# Nanobody design against DNA replication protein gp18

The target is DNA replication protein gp18 from Enterobacteriaceae.

Target sequence: MRNLTPRQKGTNPRARQTNPRSTVPAFDRERFKETWNCKAKRLGMPTIRSITTSTENGIKRLWSSYLKQCKELGKEPRDIDSILNGYIEHGYQPTQWALGGNPEGKVYGIDTALTQKKIDEILGAGS

Starting nanobody, numbered sequentially along its chain: QVQLVESGGGLVQAGGSLRLSCAASGSISSIVRMGWYRQAPGKERELVAAIIIISGTTYYADSVKGRFTISRDNAKNTVYLQMNSLKPEDTAVYYCAALVRDQPESYWGQGTQVTVSS

All structures here are computed rather than measured, so every effect on binding is a prediction.

## Leucine in place of Pro104

In the nanobody's CDR3, Pro104 rests against target Lys106 and pairs backbone to backbone with target Val107. With leucine here, the variant is a poorer predicted binder. Its position on the target is uncertain, but a branched hydrophobic side chain may fit badly where the backbones meet.

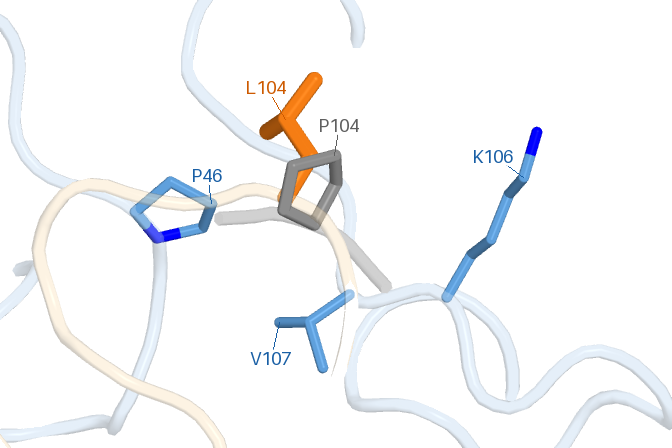
Leucine in place of Pro104 near target Pro46, Lys106 and Val107, with the old side chain gray, the new one orange and target residues blue. Only one of the repeated predictions is pictured each time, with dashes for its possible hydrogen bonds; only those that persist from model to model count as bonds in the text.

## Serine in place of Pro104

Serine replaces the same proline beside target Lys106 and Val107. This variant is a better predicted binder and becomes the best design so far. Ser104 keeps the proline's contacts and adds hydrogen bonding to the backbone of target Val107. The gain probably reflects serine's ability to donate hydrogen bonds, which proline lacks.

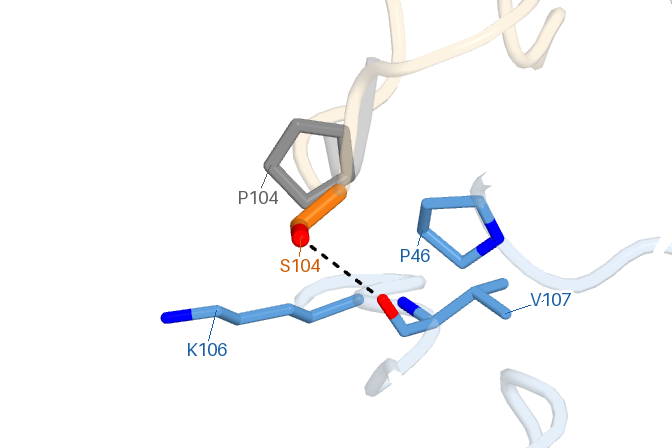
Serine in place of Pro104, with target Pro46, Lys106 and Val107.

## Phenylalanine in place of Ser104

Phenylalanine replaces the serine that touches target Lys106 and bonds to the backbone of target Val107. The result is a much poorer predicted binder, with no reliable placement. Together with leucine, it suggests that hydrophobic bulk does not suit this position.

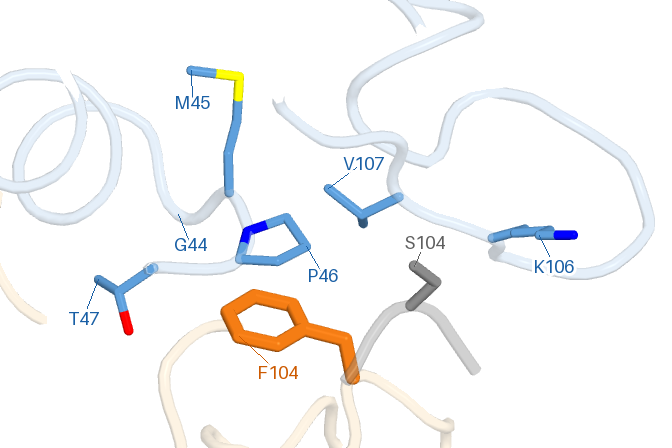
Phenylalanine in place of Ser104, with target Gly44 to Thr47, Lys106 and Val107.

## Isoleucine in place of Arg33, lysine in place of Asp102

Arg33 in CDR1 hydrogen-bonds to the backbone of target Leu99, and Asp102 in CDR3 to target Thr47. Replacing both gives a much poorer predicted binder that cannot be positioned with confidence. Isoleucine's side chain cannot hydrogen-bond, and lysine would bring positive charge near target Arg49. Either could be responsible.

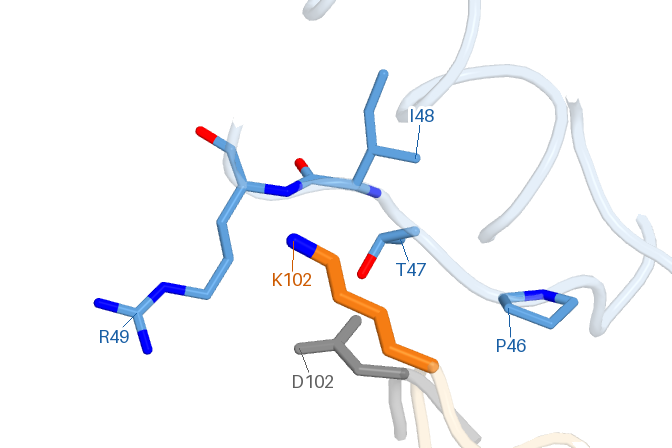
Lysine in place of Asp102, overlaid on the earlier design's pose, with target Pro46 to Arg49.

## Phenylalanine in place of Ile52, methionine in place of Leu99

Ile52 in CDR2 grazes target Lys41 to Gly44, while the nanobody's Leu99 in CDR3 lies against target Val107. The variant with both replacements is a much poorer predicted binder, and its binding mode is unresolved. The ring may crowd the target, or flexible methionine may pack less well than leucine; the effects cannot be separated.

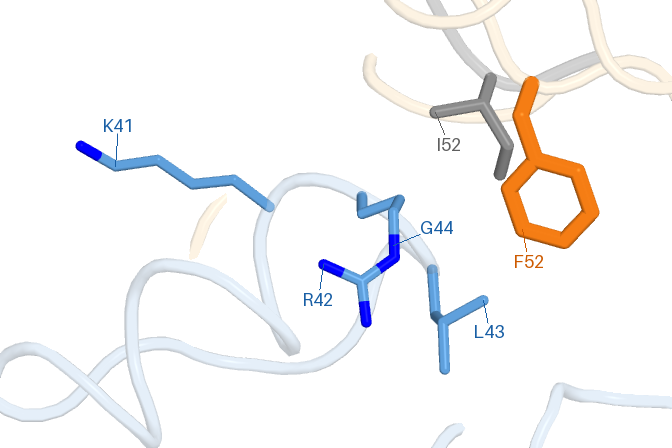
Phenylalanine in place of Ile52, with target Lys41 to Gly44.

## Valine in place of Ile52, aspartate in place of Ser104

Ile52 lightly contacts target Lys41 to Gly44, and Ser104 holds the backbone of target Val107. Changing them together yields a much poorer predicted binder. Val52 settles against target Leu43 and Gly44, but Asp104 only brushes target Lys106 and Val107, and the backbone pairing disappears. The nanobody's Asp102 also loses its bond to target Thr47. A disturbed CDR3 is a plausible cause, though neither replacement is isolated.

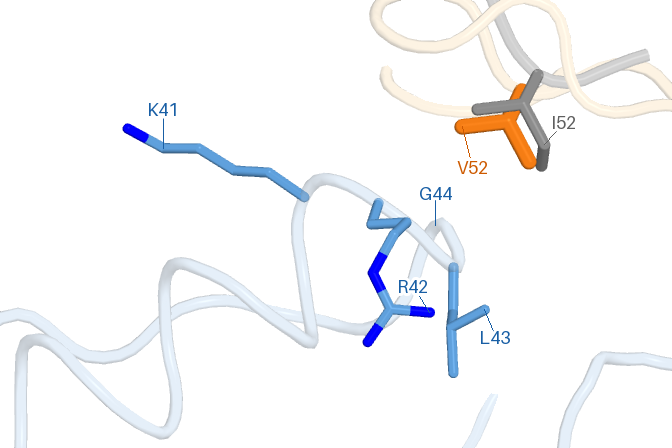
Valine in place of Ile52, with target Lys41 to Gly44.

## Glutamate in place of Ile54, valine in place of Ser55

In CDR2, Ile54 has no consistent target contact and Ser55 just reaches target Arg42. The pair of replacements makes a better predicted binder, now the best design so far. Glu54 grazes target Lys41, and Val55 grazes target Lys41 and Arg42. Such light contacts explain little, although an acid near this basic helix may be favorable.

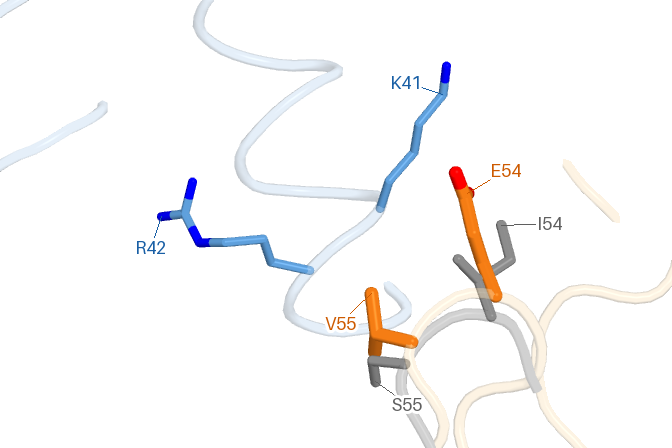
Glutamate in place of Ile54 and valine in place of Ser55, with target Lys41 and Arg42.

## Tyrosine in place of Glu105

Glu105 in CDR3 forms a salt bridge with target Lys106. With tyrosine, the variant is a comparable predicted binder, and the best design so far keeps glutamate. Tyr105 lies along the target lysine and hydrogen-bonds to it, which may offset the lost charge pair.

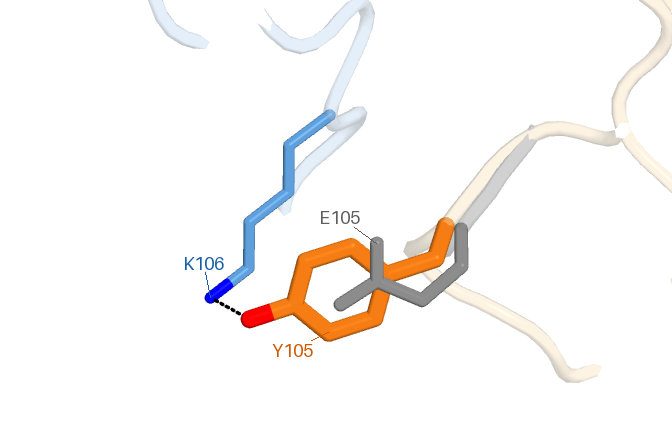
Tyrosine in place of Glu105, with target Lys106.

## Proline in place of Ser106

Ser106 in CDR3 hydrogen-bonds to the backbone of target Gly105. Proline gives an equally good predicted binder, roughly speaking, and is not carried forward. It rests against target Gly105, while the nanobody's Ser104 loses its added bond to target Val107 and its Glu105 loses the salt bridge to target Lys106. Packing or loop stiffening may compensate.

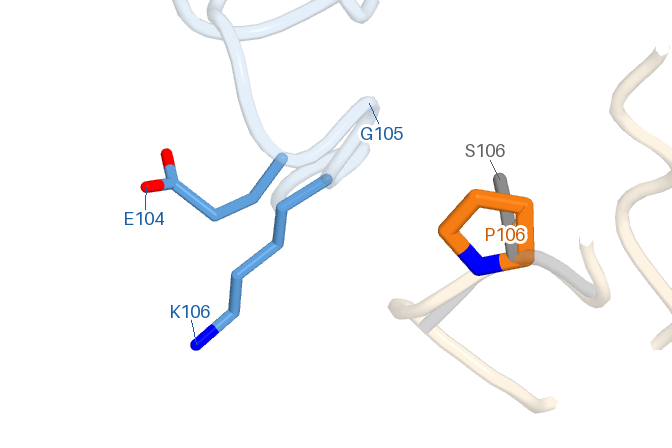
Proline in place of Ser106, with target Glu104, Gly105 and Lys106.

## Glutamate in place of Ser104

Ser104 contacts target Lys106 and the backbone of target Val107. Glutamate here produces a better predicted binder, which takes over as the best design so far. It keeps the backbone pairing, lies along target Lys106, Val107 and Tyr108, forms a salt bridge with that lysine and hydrogen-bonds to the backbone of target Gly109. Framework Arg45 also gains packing against target Pro103.

Glutamate probably succeeds by combining length with a polar tip. Leucine and phenylalanine lack that tip, and aspartate may be too short to reach the same partners.

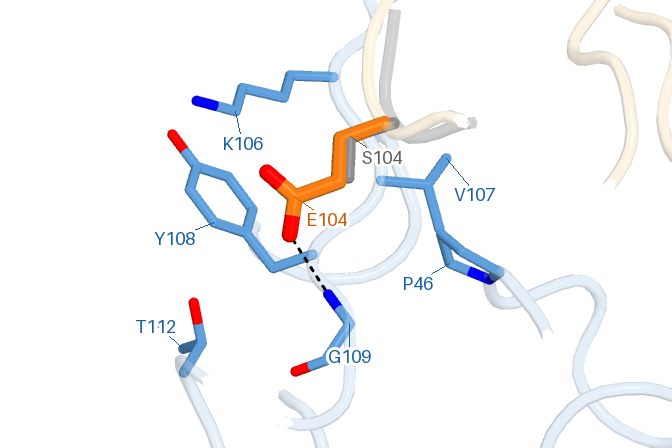
Glutamate in place of Ser104, with target Pro46, Lys106 to Gly109 and Thr112.

## Proline in place of Ser106

With Glu104 now in the nanobody, proline again replaces the serine bonded to the backbone of target Gly105. The variant is a similar predicted binder, so serine stays. Pro106 sits against target Gly105, and the nanobody's Glu105 again loses its salt bridge to target Lys106. Those polar contacts seem dispensable when proline supplies packing.

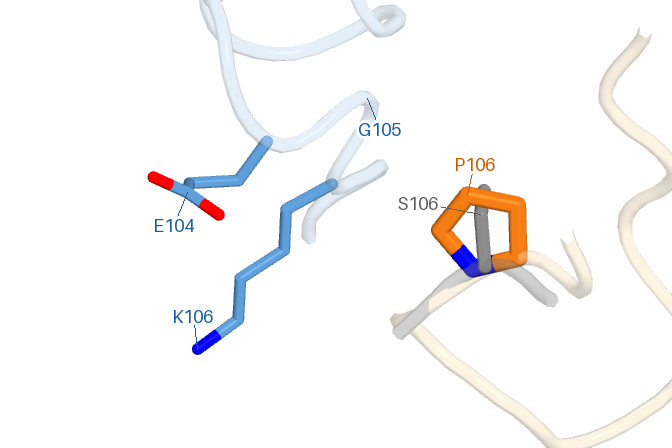
Proline in place of Ser106, with target Glu104 to Lys106.

## Isoleucine in place of Thr57, serine in place of Glu104

Thr57 in CDR2 makes no lasting contact, whereas the nanobody's Glu104 engages target Lys106 through Gly109. This combination is a much poorer predicted binder. Ser104 retains only the contact with target Lys106 and the backbone pairing with target Val107, and Ile57 skims target Arg42. The nanobody's Val55 and Tyr59 gain contact with target Arg42 and Leu99, respectively. Losing glutamate likely matters, given its earlier advantage over serine, but isoleucine may contribute.

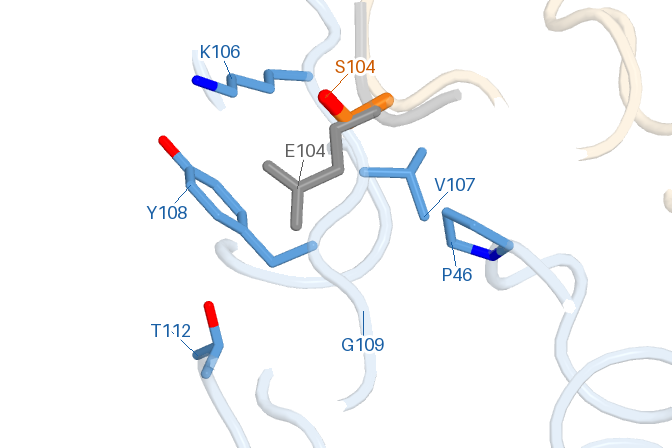
Serine in place of Glu104, with target Pro46, Lys106 to Gly109 and Thr112.

## Serine in place of Val55, tyrosine in place of Glu105

The nanobody's Val55 grazes target Lys41 and Arg42, and its Glu105 lies against target Lys106 in a salt bridge. Together, the replacements give a poorer predicted binder. Ser55 brushes only target Arg42, while Tyr105 keeps the packing and trades the salt bridge for a hydrogen bond. Tyrosine was tolerated earlier, so the cost may come from serine, the combination or the neighboring Glu104.

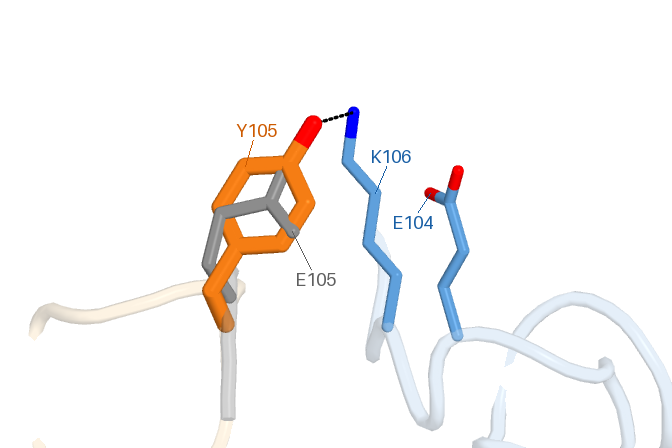
Tyrosine in place of Glu105, with target Glu104 and Lys106.

## Valine in place of Ile52, tyrosine in place of Glu105

The nanobody's Ile52 now sits against target Leu43 and Gly44, and its Glu105 pairs with target Lys106. The variant is a poorer predicted binder. Val52 keeps only target Gly44, and Tyr105 again lies along the lysine and hydrogen-bonds to it. Elsewhere, the nanobody's Val55 meets target Arg42, and its Thr57 and Tyr59 bond to the backbones of target Arg42 and Leu43. These gains apparently fail to offset the shorter side chain, the lost charge or both.

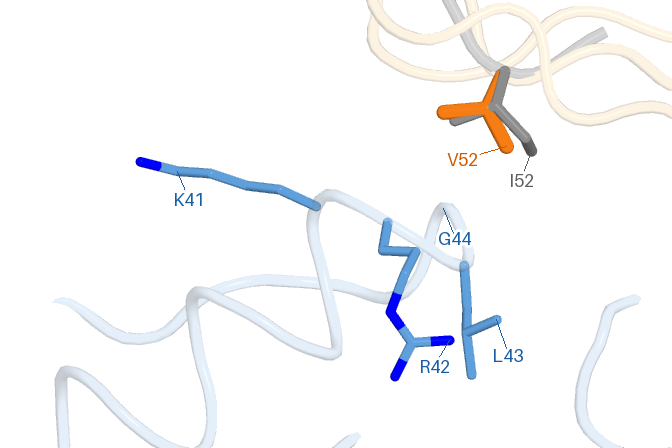
Valine in place of Ile52, with target Lys41 to Gly44.

## Glycine in place of Arg33, glutamate in place of Asp102

The nanobody's Arg33 bonds to the backbone of target Leu99 and touches target Val107. Its Asp102 bonds to target Thr47 and now forms a salt bridge with target Arg49. Replacing both leaves a much poorer predicted binder with no dependable placement. Glycine removes a whole side chain while glutamate preserves charge, making the arginine the likelier loss, though a longer acid could also misfit.

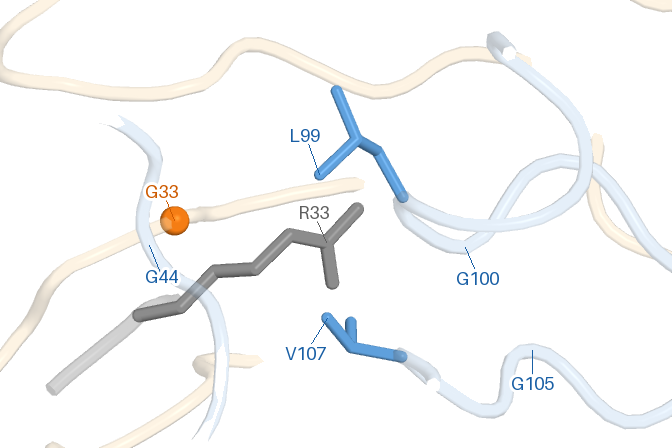
Glycine in place of Arg33, with target Gly44, Leu99, Gly100, Gly105 and Val107.

## Isoleucine in place of Arg33, tyrosine in place of Glu54

The nanobody's Arg33 engages target Leu99 and Val107, and its Glu54 rests against target Lys41. This variant is a much poorer predicted binder, and how it would dock is unclear. Every variant lacking Arg33 fares this way, suggesting that its reach and hydrogen bonding matter, although it is never replaced alone.

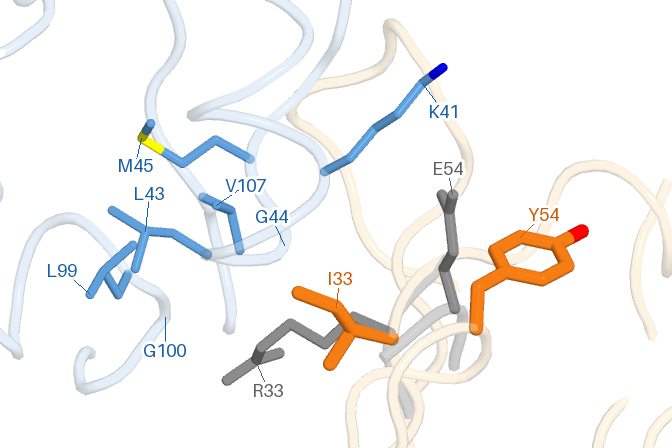
Isoleucine in place of Arg33 and tyrosine in place of Glu54, overlaid on the earlier design's pose, with target Lys41, Leu43, Leu99 and Val107.

## Serine in place of Asp102

The nanobody's Asp102 interacts with target Thr47 and Arg49. Serine makes about as good a predicted binder and is not adopted. The salt bridge goes, but Ser102 hydrogen-bonds to target Thr47, including its backbone. A short polar side chain appears sufficient, even without charge.

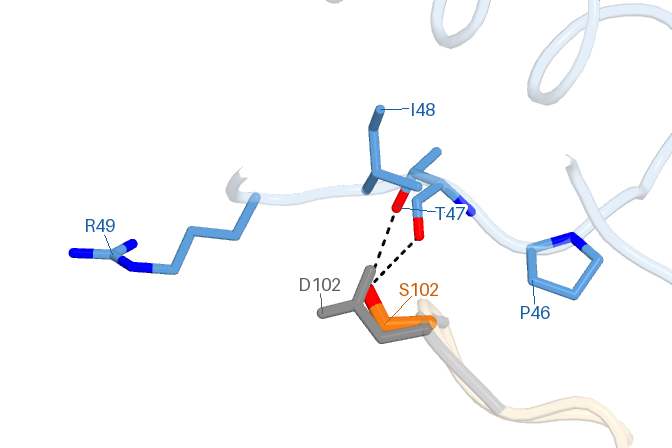
Serine in place of Asp102, with target Pro46 to Arg49.

## Serine in place of Val55

The nanobody's Val55 lightly touches target Lys41 and Arg42. With serine alone, the variant is a comparable predicted binder, and valine is retained. Ser55 skims only target Arg42. This tolerance suggests that Glu54 supplied more of the earlier CDR2 gain, although that occurred with a different CDR3.

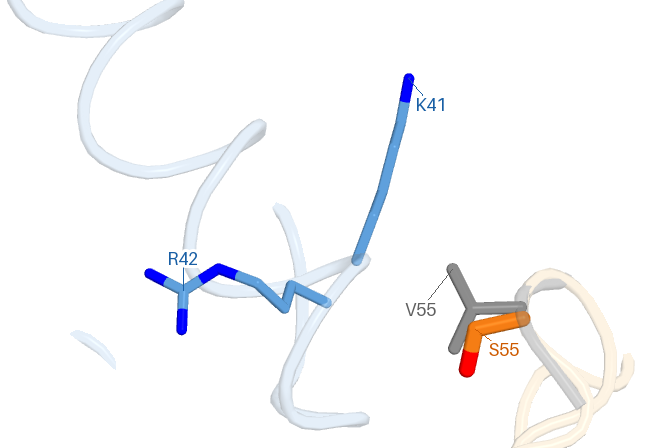
Serine in place of Val55, with target Lys41 and Arg42.

## The final design

The best design overall carries glutamate in place of Ile54, valine in place of Ser55 and glutamate in place of Pro104. It is a much better predicted binder than the starting nanobody, with a confidently modeled interface.

Final sequence: QVQLVESGGGLVQAGGSLRLSCAASGSISSIVRMGWYRQAPGKERELVAAIIIEVGTTYYADSVKGRFTISRDNAKNTVYLQMNSLKPEDTAVYYCAALVRDQEESYWGQGTQVTVSS

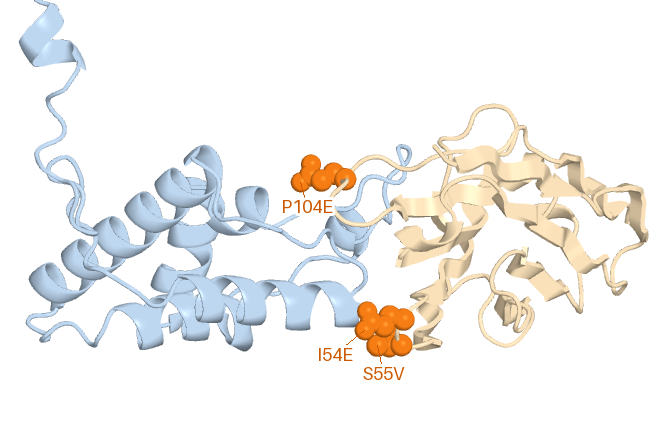
The final complex, with the target pale blue, the nanobody pale orange and side chains that differ from the start as orange spheres.

## What this target wants from a binder

The predictions favor a binder that follows the target from Leu99 to Gly109, a mostly loop segment offering many backbone hydrogen bonds. Glutamate is the favored residue at nanobody position 104, pairing with the backbone of target Val107 while reaching target Lys106 and Gly109. Nanobody Arg33 appears important for holding the backbone of target Leu99, and nanobody Leu99 provides hydrophobic contact with target Val107.

The framework also carries the modeled interface, though it is never varied. Its Tyr37 and Arg45 bond to the backbones of target Gly100 and Pro103, while its Glu44, Leu47 and Trp108 cover the same target loop.

Around the target's Lys41 to Arg49, the predictions favor keeping isoleucine at nanobody position 52, glutamate at 54 and a short polar residue, aspartate or serine, at 102. Position 55 accepts valine or serine, and 106 serine or proline. Glutamate is the safer choice at 105, since both variants with tyrosine beside Glu104 are poorer predicted binders.

The clearest thing to avoid is hydrophobic bulk at nanobody position 104. On evidence from paired replacements only, the predictions also discourage removing Arg33, resizing Ile52, and using lysine at 102 or aspartate at 104.